The target is ArnR1-like winged helix-turn-helix domain-containing protein, and the sequence used here may be just one domain of it. Its binding site is made up of several helical stretches and nearby loops.

The target sequence: MLTELDKAVLFTIYKRANKSKKAHFSIEFICKGFPTNQHGFIKRSVEKLRKIGLLYIKPHPSGRSYGLTDEGWELARKLEEKCKTKL

The starting design, an 83-residue minibinder: SENKEVYEDFKKLIDALLEGDEEKSIKLIKEIIKKYGIKSAAEFYKMLMENAGPKVLKDYSEEEVQKMEQRLFFYFLKAKYSQ

This is the structural model for those sequences.
Amino acid sequence: MLTELDKAVLFTIYKRANKSKKAHFSIEFICKGFPTNQHGFIKRSVEKLRKIGLLYIKPHPSGRSYGLTDEGWELARKLEEKCKTKL
Amino acid sequence: SENKEVYEDFKKLIDALLEGDEEKSIKLIKEIIKKYGIKSAAEFYKMLMENAGPKVLKDYSEEEVQKMEQRLFFYFLKAKYSQ
Repeated sequence: MLTELDKAVLFTIYKRANKSKKAHFSIEFICKGFPTNQHGFIKRSVEKLRKIGLLYIKPHPSGRSYGLTDEGWELARKLEEKCKTKL
Repeated sequence: SENKEVYEDFKKLIDALLEGDEEKSIKLIKEIIKKYGIKSAAEFYKMLMENAGPKVLKDYSEEEVQKMEQRLFFYFLKAKYSQ
């Protein structure tokens, strides 16, 4: 079950990817714009989202990068649509 | 005066966040972003805590405050990007 922080993290990656399915981001970039006291929670959220199949890891010598899986894209679109089309 | 106005704006939002009222929270966040020129979740959180948080949240548990904060971050992003 996704917490509100999990949804915030997924949505952040989705918007920063700007419709590019090849986009991937470091933990530091994902944390940008969030309060510093939340960065530890965000790191755990990113790993949780990866474990449940919404994010994938792109290995790099300098560290891990994270991109959206097809499932991640679909869920993020639903989160966006919910705001626009509620009844 | 101005401090009272800022306090009331953020108090209304904190109350809505504690209740989990997404629609009301997003509406209030949009109004606050526009009124005060806020650009990031970190800036929004800082202003909320500087002007209203300690007084409004003093009797809430850490768990309740954390839930409110997580709702703030998600609803802020939805409010910011729903234009």

On the target, the site takes in the helical residues E4, L5, K7, A8, F11 and K15, a loop from G33 to P35 followed by N37, Q38 and F41, and a patch between L79 and L87 at the end of the chain. The starting binder met this surface mainly with its fourth helix, while its third helix lay against the loop. All structures and binding outcomes described here were estimated by computer, and none has been measured.

The first variant combined I to V at position 26, in the binder's second helix, with K to R at position 78, in its fourth. I26 only grazed the target's C83, while K78 rested against C83 and hydrogen-bonded to the backbone of the target's L79. Together, the mutations were predicted to make the binder less sticky, so the starting design remained the running best. V26 had no lasting contact, R78 kept C83 but lacked the hydrogen bond, and the binder's E23 stopped lying against the target's K86. Either mutation could have been responsible.

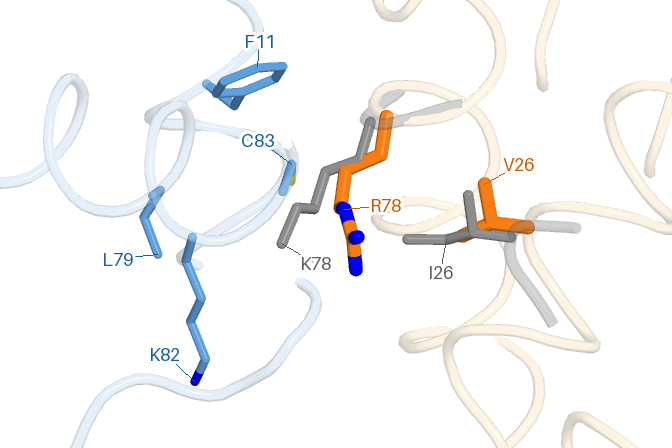
K to R at position 78 and I to V at position 26, with old side chains in gray, new ones in orange and the target's F11, L79, K82 and C83 in blue. Only one of the repeated predictions is pictured each time, with dashes for its possible hydrogen bonds; the text counts only contacts that most of the models share.

Next came Q to Y at position 66, in the fourth helix, where the glutamine just brushed the target's F41. The computed outcome for binding was a decline, and the mutation was dropped. The tyrosine did settle against F41, so the contacts do not explain the result. Pairing aromatic rings is no guarantee of a gain.

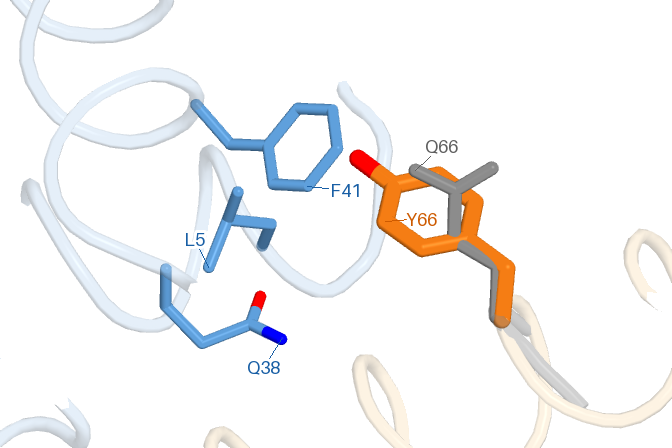
Q to Y at position 66, with the target's L5, Q38 and F41.

Farther along that helix, L to Q at position 77 replaced a leucine nestled among the target's A8, F11 and F34. Binding was expected to weaken sharply, and the leucine stayed. This variant could not be placed on the target with confidence. A likely reason is that glutamine's amide needs hydrogen-bond partners, which these nonpolar side chains cannot supply.

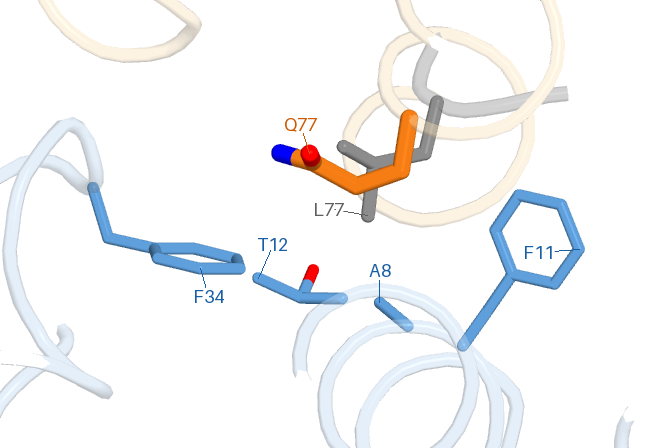
L to Q at position 77, with the target's A8, F11, T12 and F34.

In a binder loop, S to T at position 40 changed a serine that made only glancing contact with the target's G33. This variant's modelled binding was stronger than that of the running best, which it replaced. The threonine sat against G33. Its extra methyl group probably filled some of the space beside the glycine, which has no side chain.

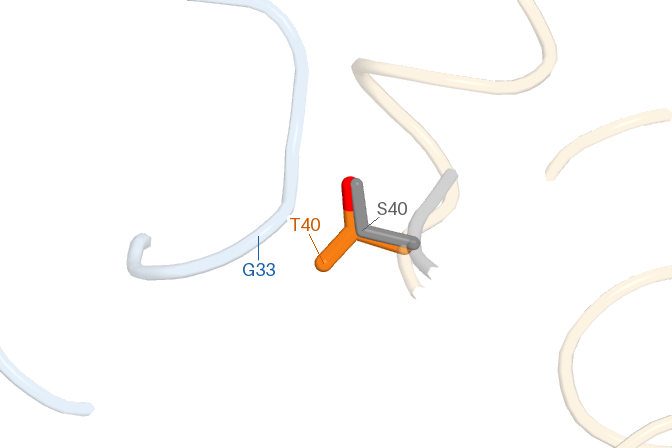
S to T at position 40, beside the target's G33.

With T40 in place, the next mutation was K to L at position 78. In the running best, this lysine leaned on the target's C83 but no longer made its hydrogen bond. The change seemed to help predicted binding and was carried forward. Leucine touched C83 as well, so the gain may reflect a better chemical match, with a nonpolar side chain replacing a charged one next to cysteine.

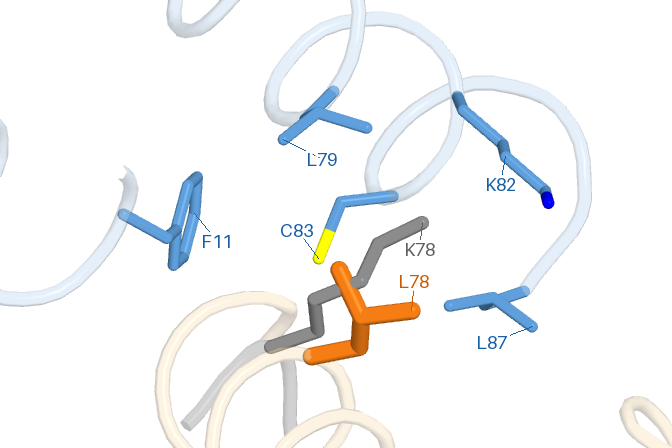
K to L at position 78, with the target's F11, L79, K82, C83 and L87.

A to M at position 42, in the third helix, was then paired with F to W at position 74, in the fourth. A42 shared a backbone hydrogen bond with the target's G33 and tucked against F34 and P35, while F74 lay among the target's E4, K7, A8 and L79. Modelled engagement of the target waned greatly, and neither mutation was kept. W74 retained those neighbours and added the target's F11, and the binder's Q66 gained a hydrogen bond to the target's Q38. However, M42 lost its hold on the loop, as did the binder's A41 and Y45. Extra bulk may have pushed the third helix away, though the two mutations were not tested separately.

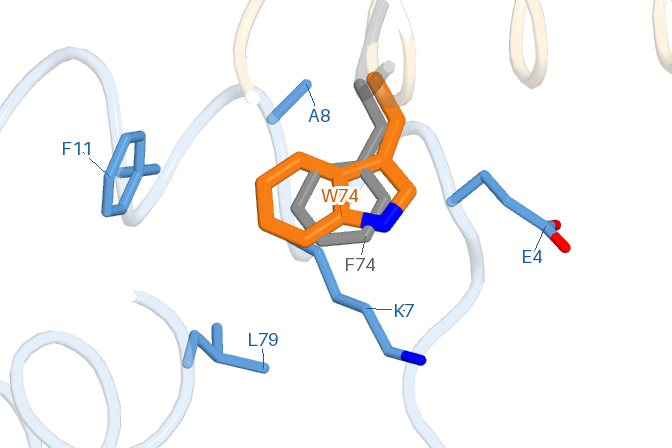
F to W at position 74, with the target's E4, K7, A8, F11 and L79.

L to Q at position 77 was tried on the updated running best, where the leucine touched the target's A8 and F11. It was predicted to leave the binder far less sticky and was discarded. The glutamine met the target's F34 but neither A8 nor F11, suggesting that it could not take over the leucine's nonpolar seat.

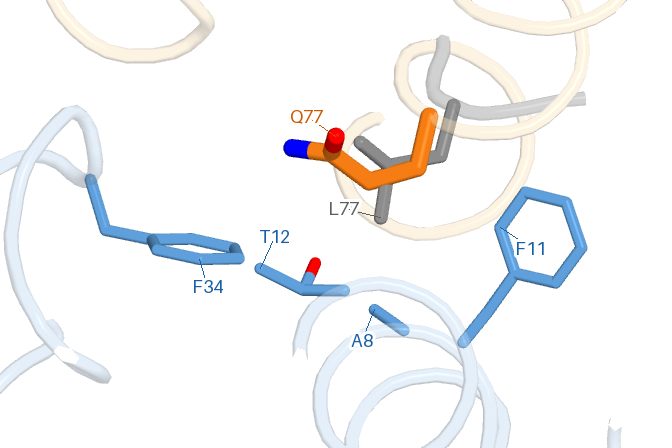
L to Q at position 77, near the target's A8, F11, T12 and F34.

In the second helix, E to K at position 31 reversed the charge of a residue with no consistent target contact. The computed outcome for binding was essentially no change, and the running best stood. The lysine found no partner on the target either, presumably being too far away to matter.

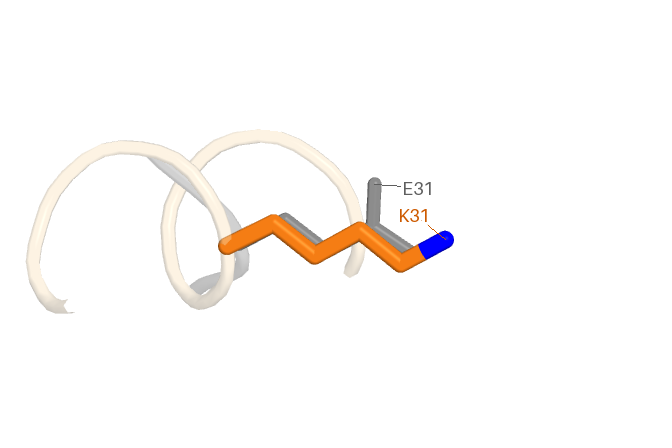
E to K at position 31, with no target residue near enough to be drawn.

Y to N at position 81 altered a tyrosine near the end of the fourth helix that lay against the target's F11 and K15. Binding was expected to weaken, so the tyrosine was retained. Asparagine still reached both residues, but a small amide probably covers a phenyl ring and a lysine's carbon chain less well than a broad aromatic ring does.

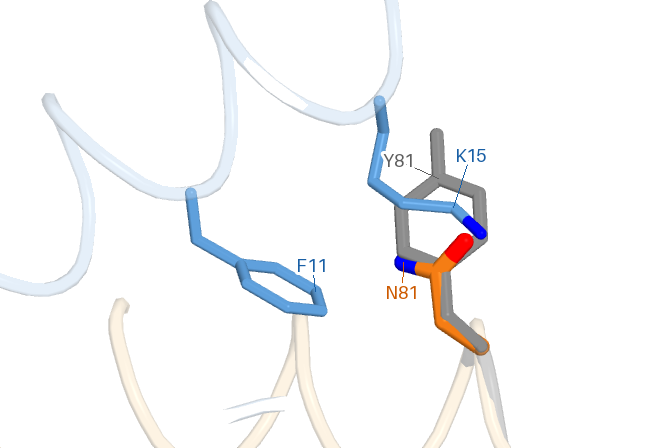
Y to N at position 81, with the target's F11 and K15.

The following variant carried L to P at position 77, replacing the leucine that rested on the target's A8 and F11. Its modelled binding was far weaker than that of the running best, and it was set aside. No reliable arrangement of the complex emerged. Proline lacks both leucine's reach and the backbone hydrogen that helices use for bonding, so it may have distorted the fourth helix too.

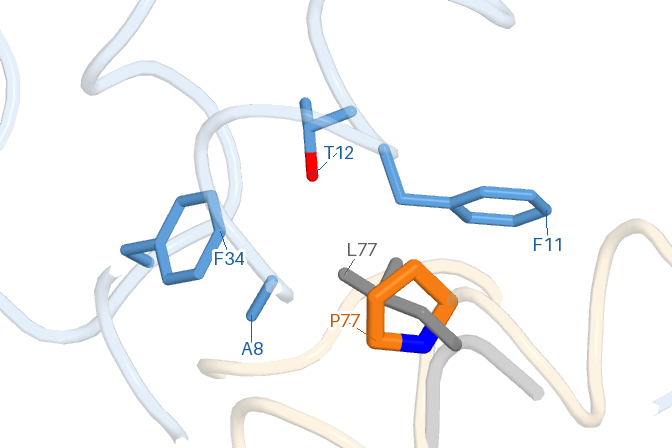
L to P at position 77, with the target's A8, F11, T12 and F34.

Back in the second helix, E to S at position 22 changed a glutamate that formed a salt bridge with the target's K82. This seemed to hurt predicted binding, and the glutamate stayed. Serine, short and uncharged, made no persistent contact, so the missing charge pair is the likely cause.

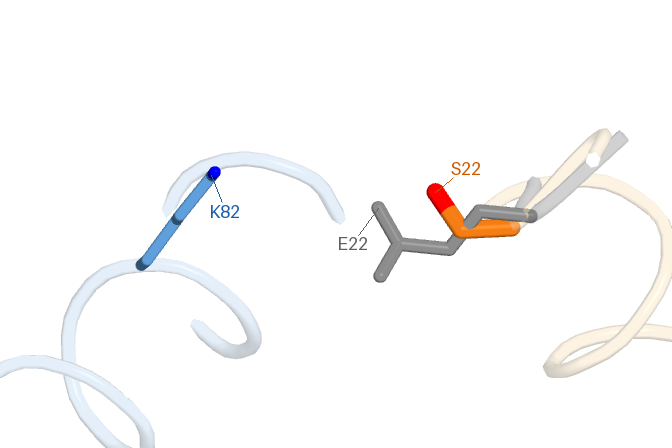
E to S at position 22, with the target's K82.

A to V at position 42 put a branched side chain in place of the alanine that met the target's G33, F34 and P35. Computed engagement of the target persisted about unchanged, and the mutation was not adopted. Valine still touched F34 and P35. The backbone hydrogen bonds from binder positions 41 and 42 to G33 disappeared, while the binder's Y45 gained one to the target's N37, so losses and gains may have roughly cancelled.

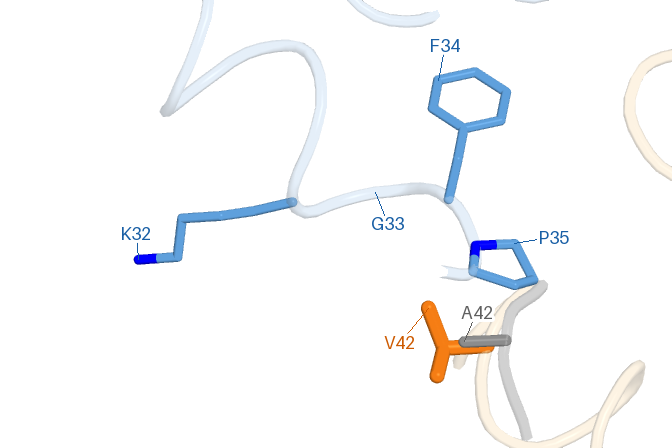
A to V at position 42, with the target's K32, G33, F34 and P35.

Then came I to F at position 26, where the isoleucine by now rested against the target's L87. The swap was predicted to render the binder less sticky and was left behind. Phenylalanine also touched L87, but elsewhere the binder's F74 lost the target's L79, and the binder's L77 picked up the target's F34. The larger ring may have nudged the binder into a poorer overall fit.

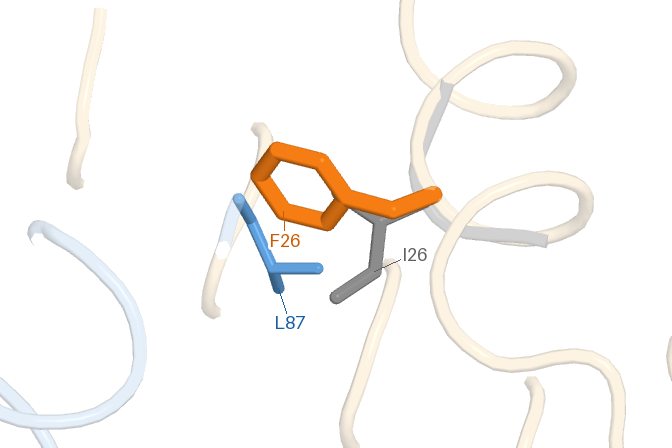
I to F at position 26, beside the target's L87.

Two mutations in the fourth helix arrived together, E to T at position 69 and Q to D at position 70. E69 only skimmed the target's Q38, and Q70 lay against the target's E4 and L5. The computed outcome for binding was an improvement, and both joined the running best. T69 and D70 had much the same contacts as their predecessors, while the binder's Q66 gained a hydrogen bond to Q38. The shorter side chains may have let the helix settle more favorably, but neither can be credited alone.

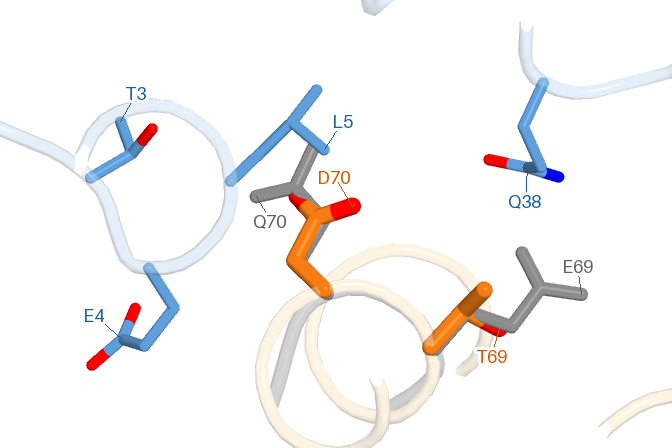
Q to D at position 70 and E to T at position 69, with the target's T3, E4, L5 and Q38.

On this new background, L to Q at position 77 again replaced a leucine in contact with the target's A8 and F11. Binding was expected to weaken greatly, and the running best was unchanged. Glutamine held on to F11 but not A8, which fits the idea that this spot needs a nonpolar side chain.

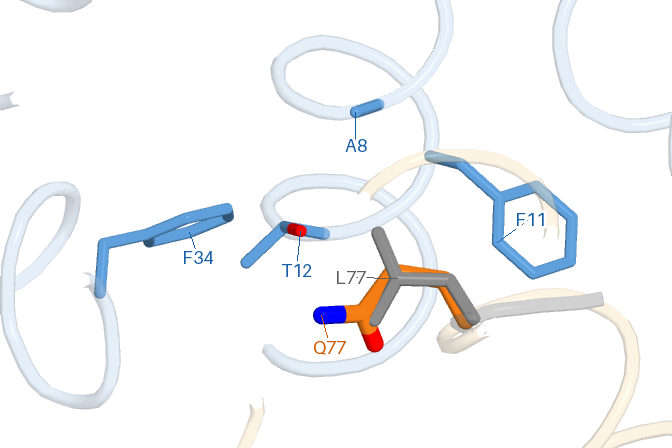
L to Q at position 77, shown with the target's A8, F11, T12 and F34.

Another variant joined L to M at position 48, in the third helix, with L to Q at position 77. L48 had no regular contact with the target, whereas L77 touched the target's A8 and F11. Modelled binding was far weaker than that of the running best, and both mutations were dropped. M48 stayed out of the interface, and Q77 kept only F11. The glutamine alone had caused a similar fall, so it probably accounts for this one.

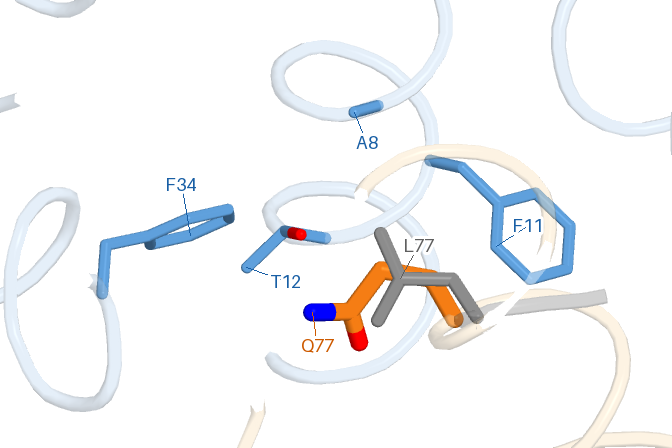
L to Q at position 77, alongside the target's A8, F11, T12 and F34.

V to A at position 6, in the first helix, was also combined with L to Q at position 77. The valine had no stable partner on the target, and the leucine sat on the target's A8 and F11. The pair seemed to hurt predicted binding badly and was not kept. The binder's A6 made no lasting contact, and Q77 again reached only F11, leaving the glutamine as the likely cause.

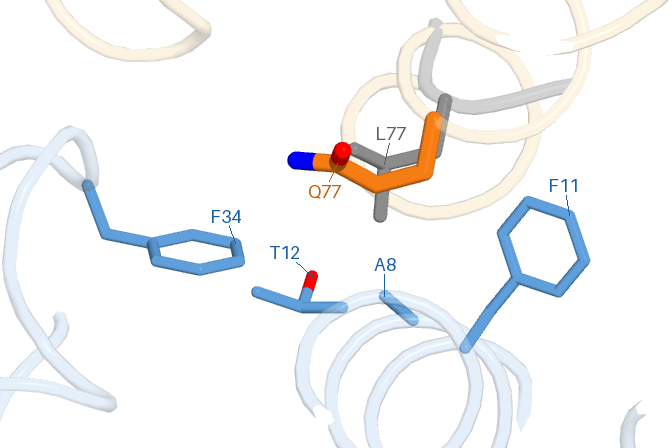
L to Q at position 77, with the target's A8, F11, T12 and F34 nearby.

E to K at position 19 and E to K at position 31 reversed charges in the first and second helices, where neither glutamate was in sustained contact with the target. Computed engagement persisted about unchanged, and the running best stood. Neither lysine took up a contact, which suggests that charge at these positions matters little to the interface.

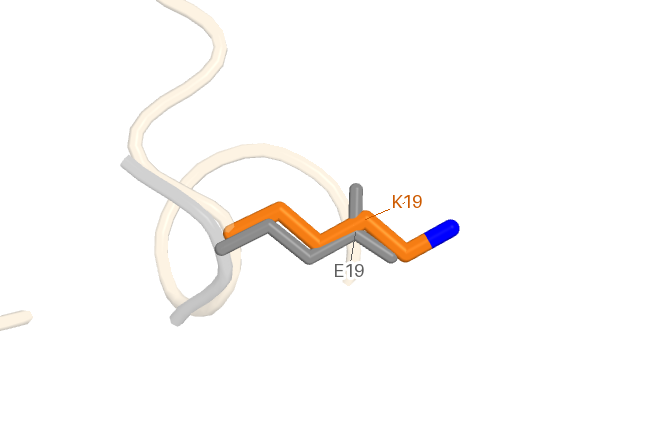
E to K at position 19, with no target residue close enough to be shown.

The best design overall therefore carried S to T at position 40, E to T at position 69, Q to D at position 70 and K to L at position 78. It was predicted to bind far better than the starting design, and its interface was modelled with confidence.

Its sequence: SENKEVYEDFKKLIDALLEGDEEKSIKLIKEIIKKYGIKTAAEFYKMLMENAGPKVLKDYSEEEVQKMTDRLFFYFLLAKYSQ

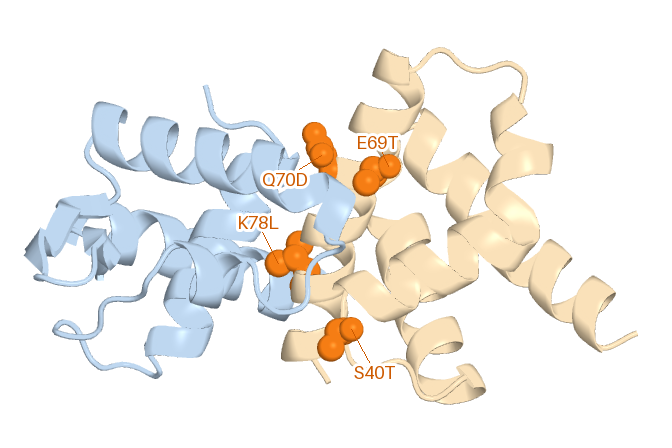
The whole final complex, with the target in pale blue, the binder in pale orange and the side chains that differ from the start as orange spheres.

Against this target, the predictions favor a binder whose fourth helix presents a nonpolar and aromatic face. In the final design, the binder's F73 met the target's F34, P35 and Q38, and its F74 met the target's E4, K7, A8 and L79. The clearest preference was for leucine at binder position 77, over the target's A8 and F11, where glutamine and proline were both very costly. Leucine was also preferred to lysine at position 78, beside the target's F11 and C83, and tyrosine to asparagine at position 81, beside its F11 and K15.

Along the target's G33 to P35 loop, the predictions favor compact binder residues: threonine at position 40, and alanine or valine at position 42. At the edges, they favor glutamate at binder position 22, within reach of the target's K82 or K86, isoleucine over phenylalanine at 26, glutamine over tyrosine at 66, and threonine and aspartate together at 69 and 70. They argue against putting polar or helix-breaking residues in the nonpolar centre, and against adding bulk at positions 42 and 74 together.